Client: A tryptophan sits on a helix of my target, a DUF4242 domain-containing protein from a Chloroflexota bacterium. How does my nanobody meet it?

The target sequence is MNYYLAEMKLRVDAGSDLSWIRQVLDAACRRVDGASPGLKILSAVHIPDDGRLSCIVTAAGREDVQRLFDIALLPSARVLEVVDV

The starting nanobody is EVQLVESGGGLVQAGGSLRLSCAASGSISNILMERWYRQAPGKQRELVASIILGAETNYVDSVKGRFTISRDNAENTLYLQMNSLKPEDTAVYYCWDALRNYRVRGYWGQGTQVTVSS

The predicted pose of the binder on its target:
């Protein structure tokens, strides 16, 4: 399993509670997990001032992370392999 | 611009059934999350049911086994099938959709009244 940083532009205008975004991401993970075991979202933050979503994800490969966001109906992400420090 | 319009509310006897509809106008292609809420007089609006990415459903305990959330993509319509209705289900029911186009945005319907008589 590798660690990935995924970043995308995501402007959100859906009220004050954004926890539903994590529920969508987790549901997408469950849908992909049958084809990509070990795909997990370790953290997800939305940065309102920049209109960005940033995630740390474990996955077998970069393509699994890209598929996650496609299934979640979210914008294209910049996906970088990273190491835990 | 997306607008949500609820329908199907009304007066029904305890033990009866109603099917609520939430029709969306406009292009609806990126539906992230859909929910039904309800608000009884003098109470806070509460979550009733949700459907995530058109598939995964969740329900508040008080309606499990009695209510079913579903979606018809061809009709751009969200449904709430309500069976075995109780007087405590009396409330205004609202649909809520989180949609993505340029930005992610939440949309509320105006509500439909459900009244369950004993």
């Amino acid at each position: 399993m590798n660690y990935y940083l995924a970043e995308m532009k995501l402007r959100v205008d859906a009220g004050s509670d954004l926890s539903w975004i994590r529920q969508v991401l987790d549901a997408a993970c469950r849908r992909v997990d049958g084809a990509s075991p070990g795909l997990k979202i370790l953290s997800a933050v939305h940065i309102p001032d920049d209109g960005r979503l940033s995630c740390i994800v474990t996955a077998a490969g970069r393509e699994d992370v890209q598929r996650l966001f496609d299934i979640a109906l979210l914008p294209s992400a910049r996906v970088l392999e990273v190491v835990d420090v | 611009e997306v607008q949500l319009v609820e329908s199907g509310g009304g007066l029904v006897q305890a033990g009866g059934s109603l099917r609520l509809s939430c029709a969306a106008s406009g292009s609806i292609s990126n539906i992230l999350m859909e929910r039904w809420y309800r608000q009884a007089p003098g109470k806070q609006r509460e979550l009733v049911a949700s459907i995530i990415l058109g598939a995964e459903t969740n329900y508040v305990d008080s309606v499990k086994g009695r209510f079913t959330i579903s979606r018809d993509n061809a009709e751009n319509t969200l449904y709430l099938q309500m069976n075995s209705l109780k007087p405590e289900d009396t409330a205004v029911y609202y649909c809520w959709d989180a949609l993505r186009n340029y930005r992610v945005r939440g949309y509320w319907g105006q509500g439909t009244q459900v009244t369950v008589s004993s």

Consultant: Numbering each chain sequentially, that is Trp20, and the binder's Leu32, Met33, Trp96, Ala98 and Val104 surround it. All structures and binding effects here come from calculation, not experiment.

Client: What do the binder swaps R35N, A55G and R100L do?

Consultant: Predicted binding is greatly reduced. The binder shifts, losing hydrogen bonds from Arg35 in CDR1 to target Gln23 and from Arg100 in CDR3 to target Leu73's backbone. The shorter replacements keep no stable contact, nor does Gly55.

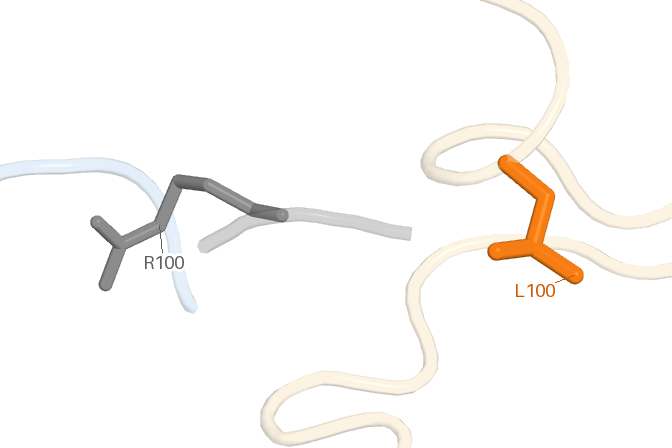
R100L, with the old binder overlaid on the new pose and no target residue near enough to draw; close-ups show old side chains gray, new ones orange and target residues blue. Throughout, dashed lines are the polar contacts of just the one model drawn; some don't hold up in repeat predictions, and the text doesn't count them.

Client: And R105K with G106Q, in CDR3?

Consultant: This mutant ranks higher and becomes the working design. Lys105 touches target Asp13 without arginine's salt bridge. Gln106 hydrogen-bonds to target Ser16 and leans on Trp20, plausibly supplying a grip that glycine cannot.

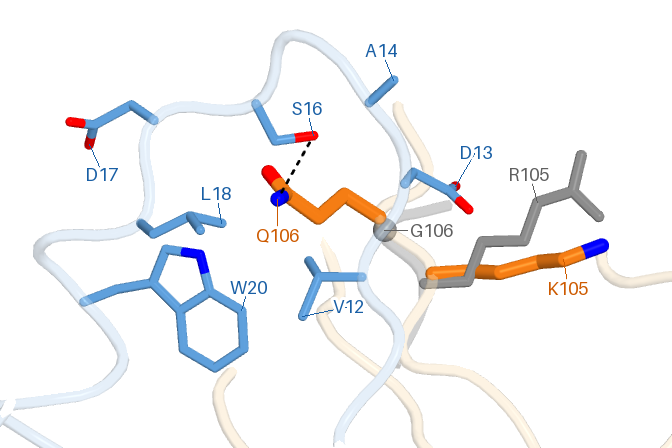
G106Q and R105K, with target Asp13, Ser16 and Trp20.

Client: What about L53Q and W96Y?

Consultant: They are predicted to be very damaging. No reliable placement emerges, so the new contacts are unknown. Leu53 in CDR2 normally covers target Val24, Ala28, Ala72 and Leu73, a greasy patch that probably suits glutamine poorly, while Trp96 meets target Trp20.

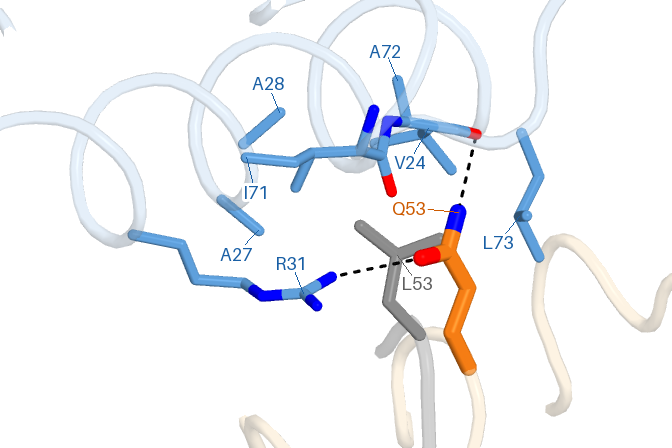
L53Q, with target Val24, Ala28, Ala72 and Leu73.

Client: How do V104D and Q106Y fare?

Consultant: The mutant is expected to be a much weaker binder. Val104 nestles against target Leu10, Val12 and Trp20, with backbone bonds to Arg11 and Asp13. Aspartate keeps only Leu10, and its charge may be unwelcome there. Tyr106 preserves glutamine's partners.

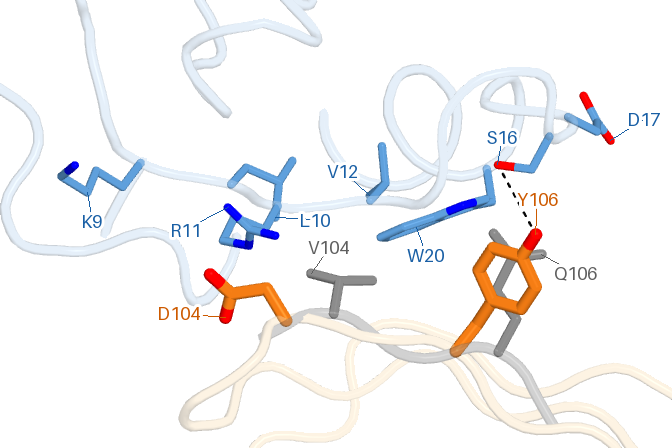
V104D and Q106Y, with target Leu10, Val12, Ser16 and Trp20.

Client: Suppose I make R35M, A98M and V104I?

Consultant: That ranks far lower. Met35 cannot replace arginine's hydrogen bond to target Gln23. Met98 still meets target Trp20, but Ile104, though hydrophobic, loses target Val12 and valine's backbone bonds.

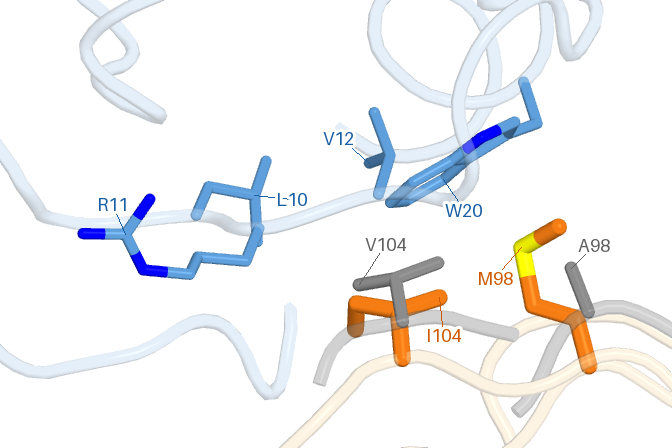
V104I and A98M, with target Leu10, Val12 and Trp20.

Client: And R35D, Y102A and V104I?

Consultant: Predicted binding is sharply reduced. Asp35 lets go of target Gln23. Ala102 takes up target Val12, Trp20 and Asp13, while Ile104 only grazes Asp13, suggesting that CDR3 has slipped along the target.

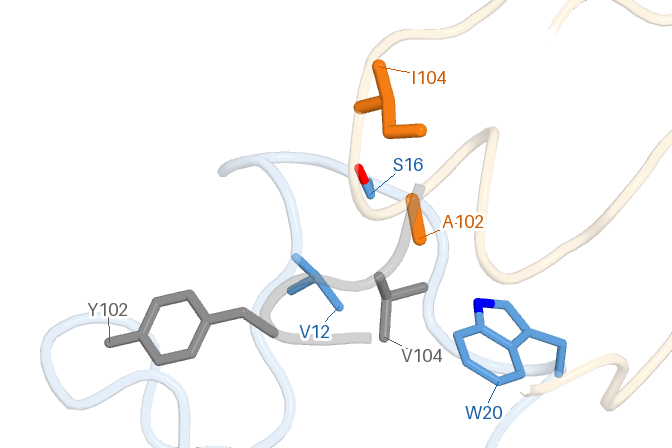
V104I and Y102A near target Val12, Ser16 and Trp20, with the old binder overlaid on the new pose.

Client: What happens with I31Y, L32Q and A98L?

Consultant: The combination is predicted to be highly damaging. Position 31 stays peripheral, and Leu98 still meets target Trp20. Gln32 trades leucine's nonpolar contact with target Leu73 for a backbone hydrogen bond, and binder Arg35 loses target Gln23. Polarity at 32 or crowding at 98 could be responsible.

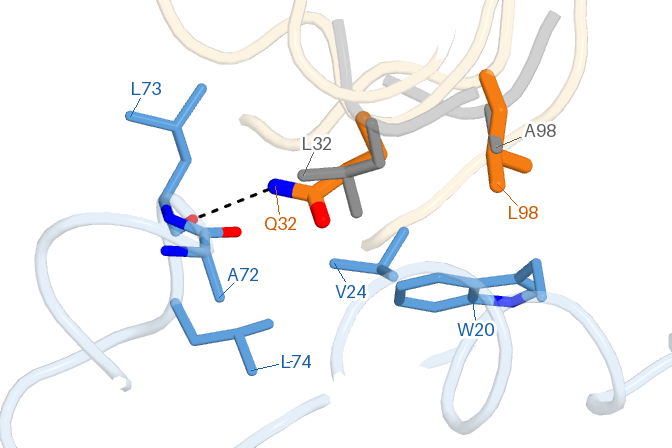
L32Q and A98L, with target Trp20, Val24 and Leu73.

Client: How about L32I and A55E?

Consultant: Predicted binding is improved, and both swaps join the working design. Ile32 adds target Val24 to Trp20 and Leu73. Glu55 forms a salt bridge with target Arg31, where alanine had no lasting contact. Binder Arg35 also gains target Asp17, Ser19 and Trp20. Better fit and charge pairing may both contribute.

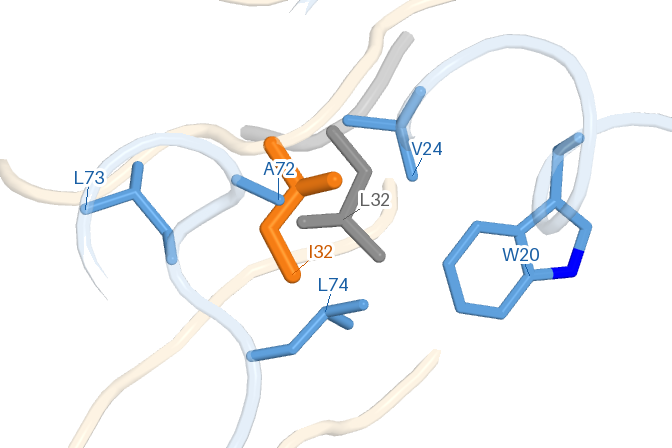
L32I, with target Trp20, Val24 and Leu73.

Client: What of I32L, N58D and R100A?

Consultant: This mutant ranks lower. Leu32 retains isoleucine's contacts and position 58 remains marginal. Ala100 cannot supply arginine's hydrogen bonds to the backbone of target Leu73 and Leu74, the likeliest cost.

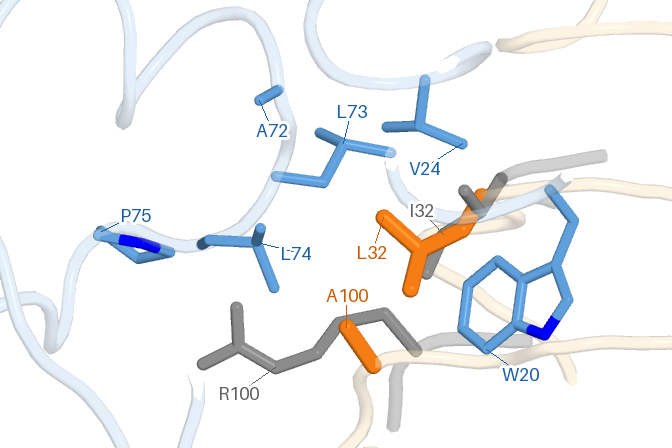
I32L and R100A, with target Trp20, Leu73 and Leu74.

Client: And E55I with R100I?

Consultant: Expect a far weaker binder. Ile55 touches target Arg31 but cannot pair with its charge. Ile100 finds a hydrophobic spot among target Leu10, Trp20, Ile21, Leu74 and Pro75, giving up the backbone bonds. The added nonpolar contact apparently fails to repay the polar losses.

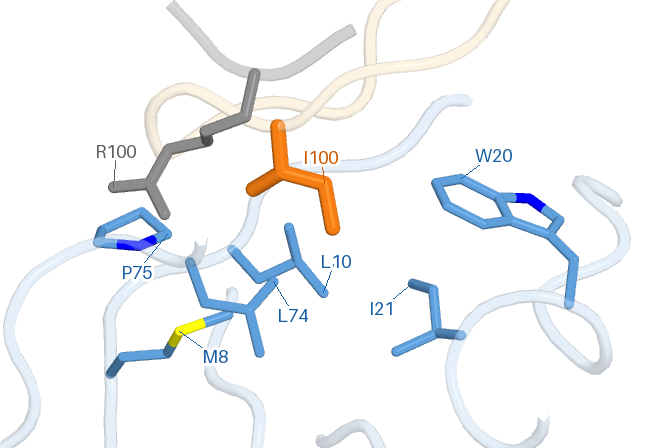
R100I near target Leu10, Trp20, Ile21 and Leu74, with the old binder overlaid on the new pose.

Client: Where do I32Y, M33I and Q106E land?

Consultant: They rank lower. Tyr32 adds target Leu74 and a bond to Leu73's backbone, and Ile33 keeps methionine's partners. Glu106 bonds to target Trp20 in place of the backbone of Arg11 and Asp13. Binder Arg35 loses target Asp17, Ser19 and Trp20, which may outweigh the gains.

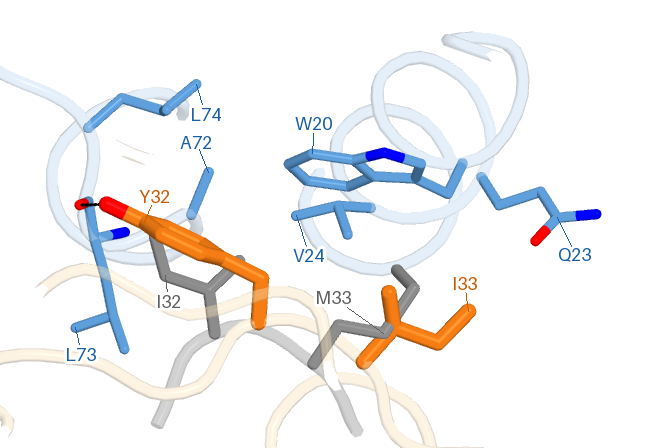
I32Y and M33I, with target Trp20, Gln23, Val24 and Leu73.

Client: What if I32Y comes with K105R?

Consultant: Predicted binding is reduced. Tyr32 makes the same additions, and Arg105 restores the salt bridge to target Asp13. Yet binder Arg35 again loses target Ser19 and Trp20, so the bulky ring may unsettle its CDR1 neighbors.

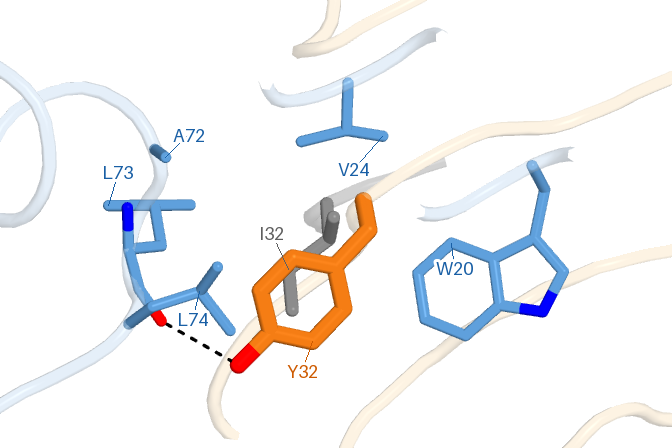
I32Y, with target Trp20, Val24, Leu73 and Leu74.

Client: How about M33I, I52V and G54E?

Consultant: The trio is predicted to be advantageous and enters the working design. Ile33 keeps target Trp20, Gln23 and Val24, Val52 keeps Gln23, Val24 and Ala27, and Glu54 has no steady partner. Those contacts don't explain the gain, but binder Ser50 and Asn58 now hydrogen-bond to target Gln23, perhaps because the compact side chains let CDR2 settle.

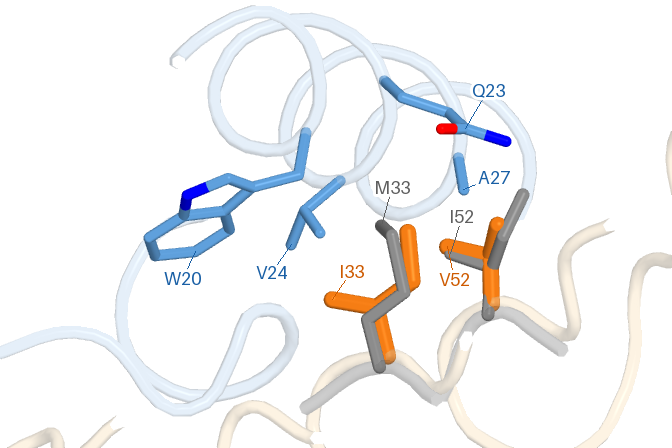
M33I and I52V, with target Trp20, Gln23, Val24 and Ala27.

Client: And E55S with A98I?

Consultant: This mutant is expected to be a weaker binder. Ser55 reduces the salt bridge with target Arg31 to a hydrogen bond. Ile98 touches target Trp20 as alanine does, but binder Gln106 loses its bond to target Arg11. Lost charge or added bulk could explain it.

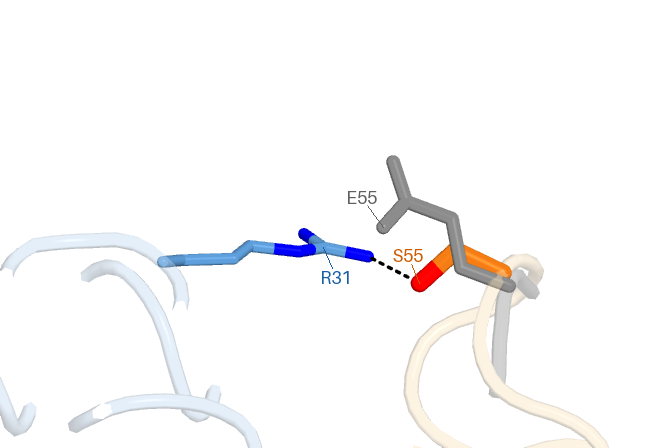
E55S, with target Arg31.

Client: What do I33Y and S50T do?

Consultant: They rank much lower. Tyr33 keeps isoleucine's contacts and adds a hydrogen bond to target Gln23, but Thr50 and binder Arg35 lose their bonds to it. Framework Tyr37 also releases target Asp17. The larger side chains may crowd this polar network.

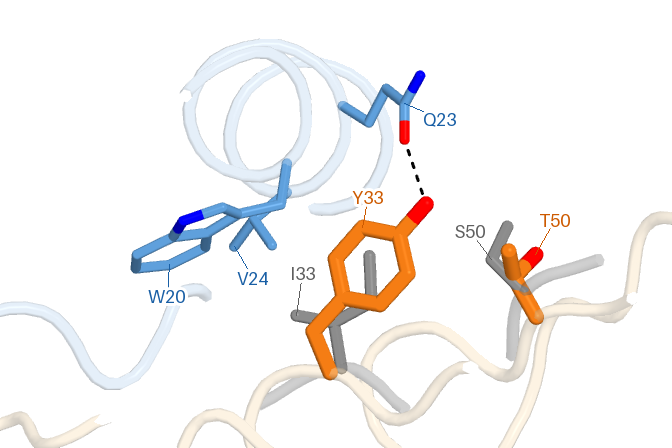
I33Y and S50T, with target Trp20, Gln23 and Val24.

Client: And I32R with R100V?

Consultant: Predicted binding is greatly reduced. Arg32 brings a charge against target Val24 and Leu73, probably a poor match. Val100 rests on target Trp20 and Leu74 but lacks arginine's bonds to the backbone.

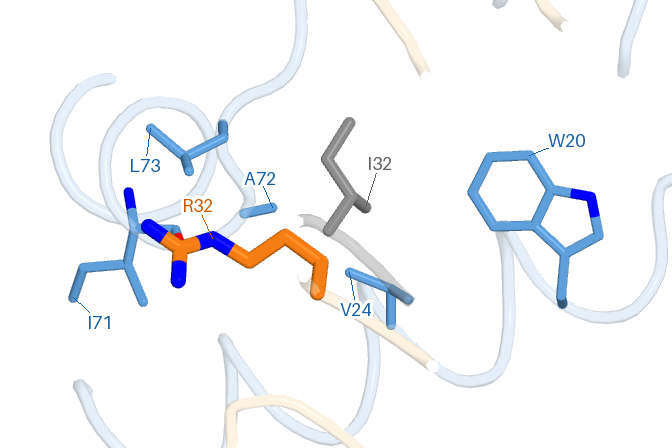
I32R, with target Trp20, Val24 and Leu73.

Client: Which design comes out best?

Consultant: The one carrying L32I, M33I, I52V, G54E, A55E, R105K and G106Q. It ranks far above the start, with a confidently predicted interface.

Its sequence is EVQLVESGGGLVQAGGSLRLSCAASGSISNIIIERWYRQAPGKQRELVASIVLEEETNYVDSVKGRFTISRDNAENTLYLQMNSLKPEDTAVYYCWDALRNYRVKQYWGQGTQVTVSS

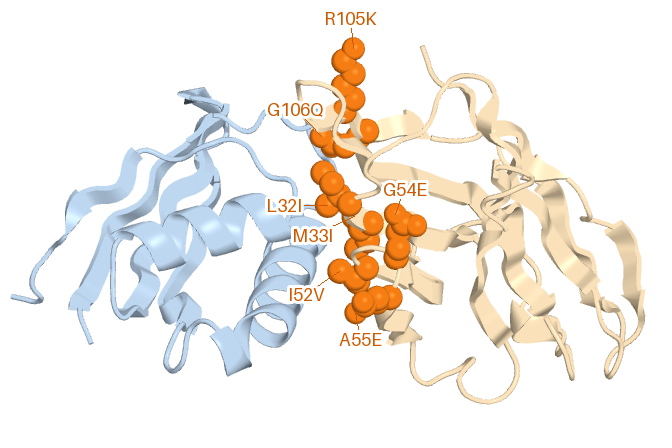
The final complex, with the target pale blue, the binder pale orange and side chains that differ from the start as orange spheres.

Client: So what does this target want from a binder?

Consultant: The predictions favor moderate-sized hydrophobic side chains, Ile32, Ile33, Val52 and Leu53, over the target's helical face around Val24 and neighboring Leu73. Binder Trp96, Ala98 and Gln106 flank target Trp20, and Val104 meets target Leu10 and Pro75.

Around that core, they favor matched polar partners. Binder Arg35 ties together target Asp17, Ser19 and Gln23, supported by binder Tyr37, Ser50 and Asn58. Binder Arg100 holds the backbone of target Leu73 and Leu74, while binder Glu55 and Glu56 pair with target Arg31 and Arg30.

They disfavor replacing Arg35 or Arg100, removing the charge at 55, enlarging Ala98, putting tyrosine at 32 or 33, and placing polar or charged groups at 32, 53 or 104. Because the swaps come in groups, each single preference remains an inference.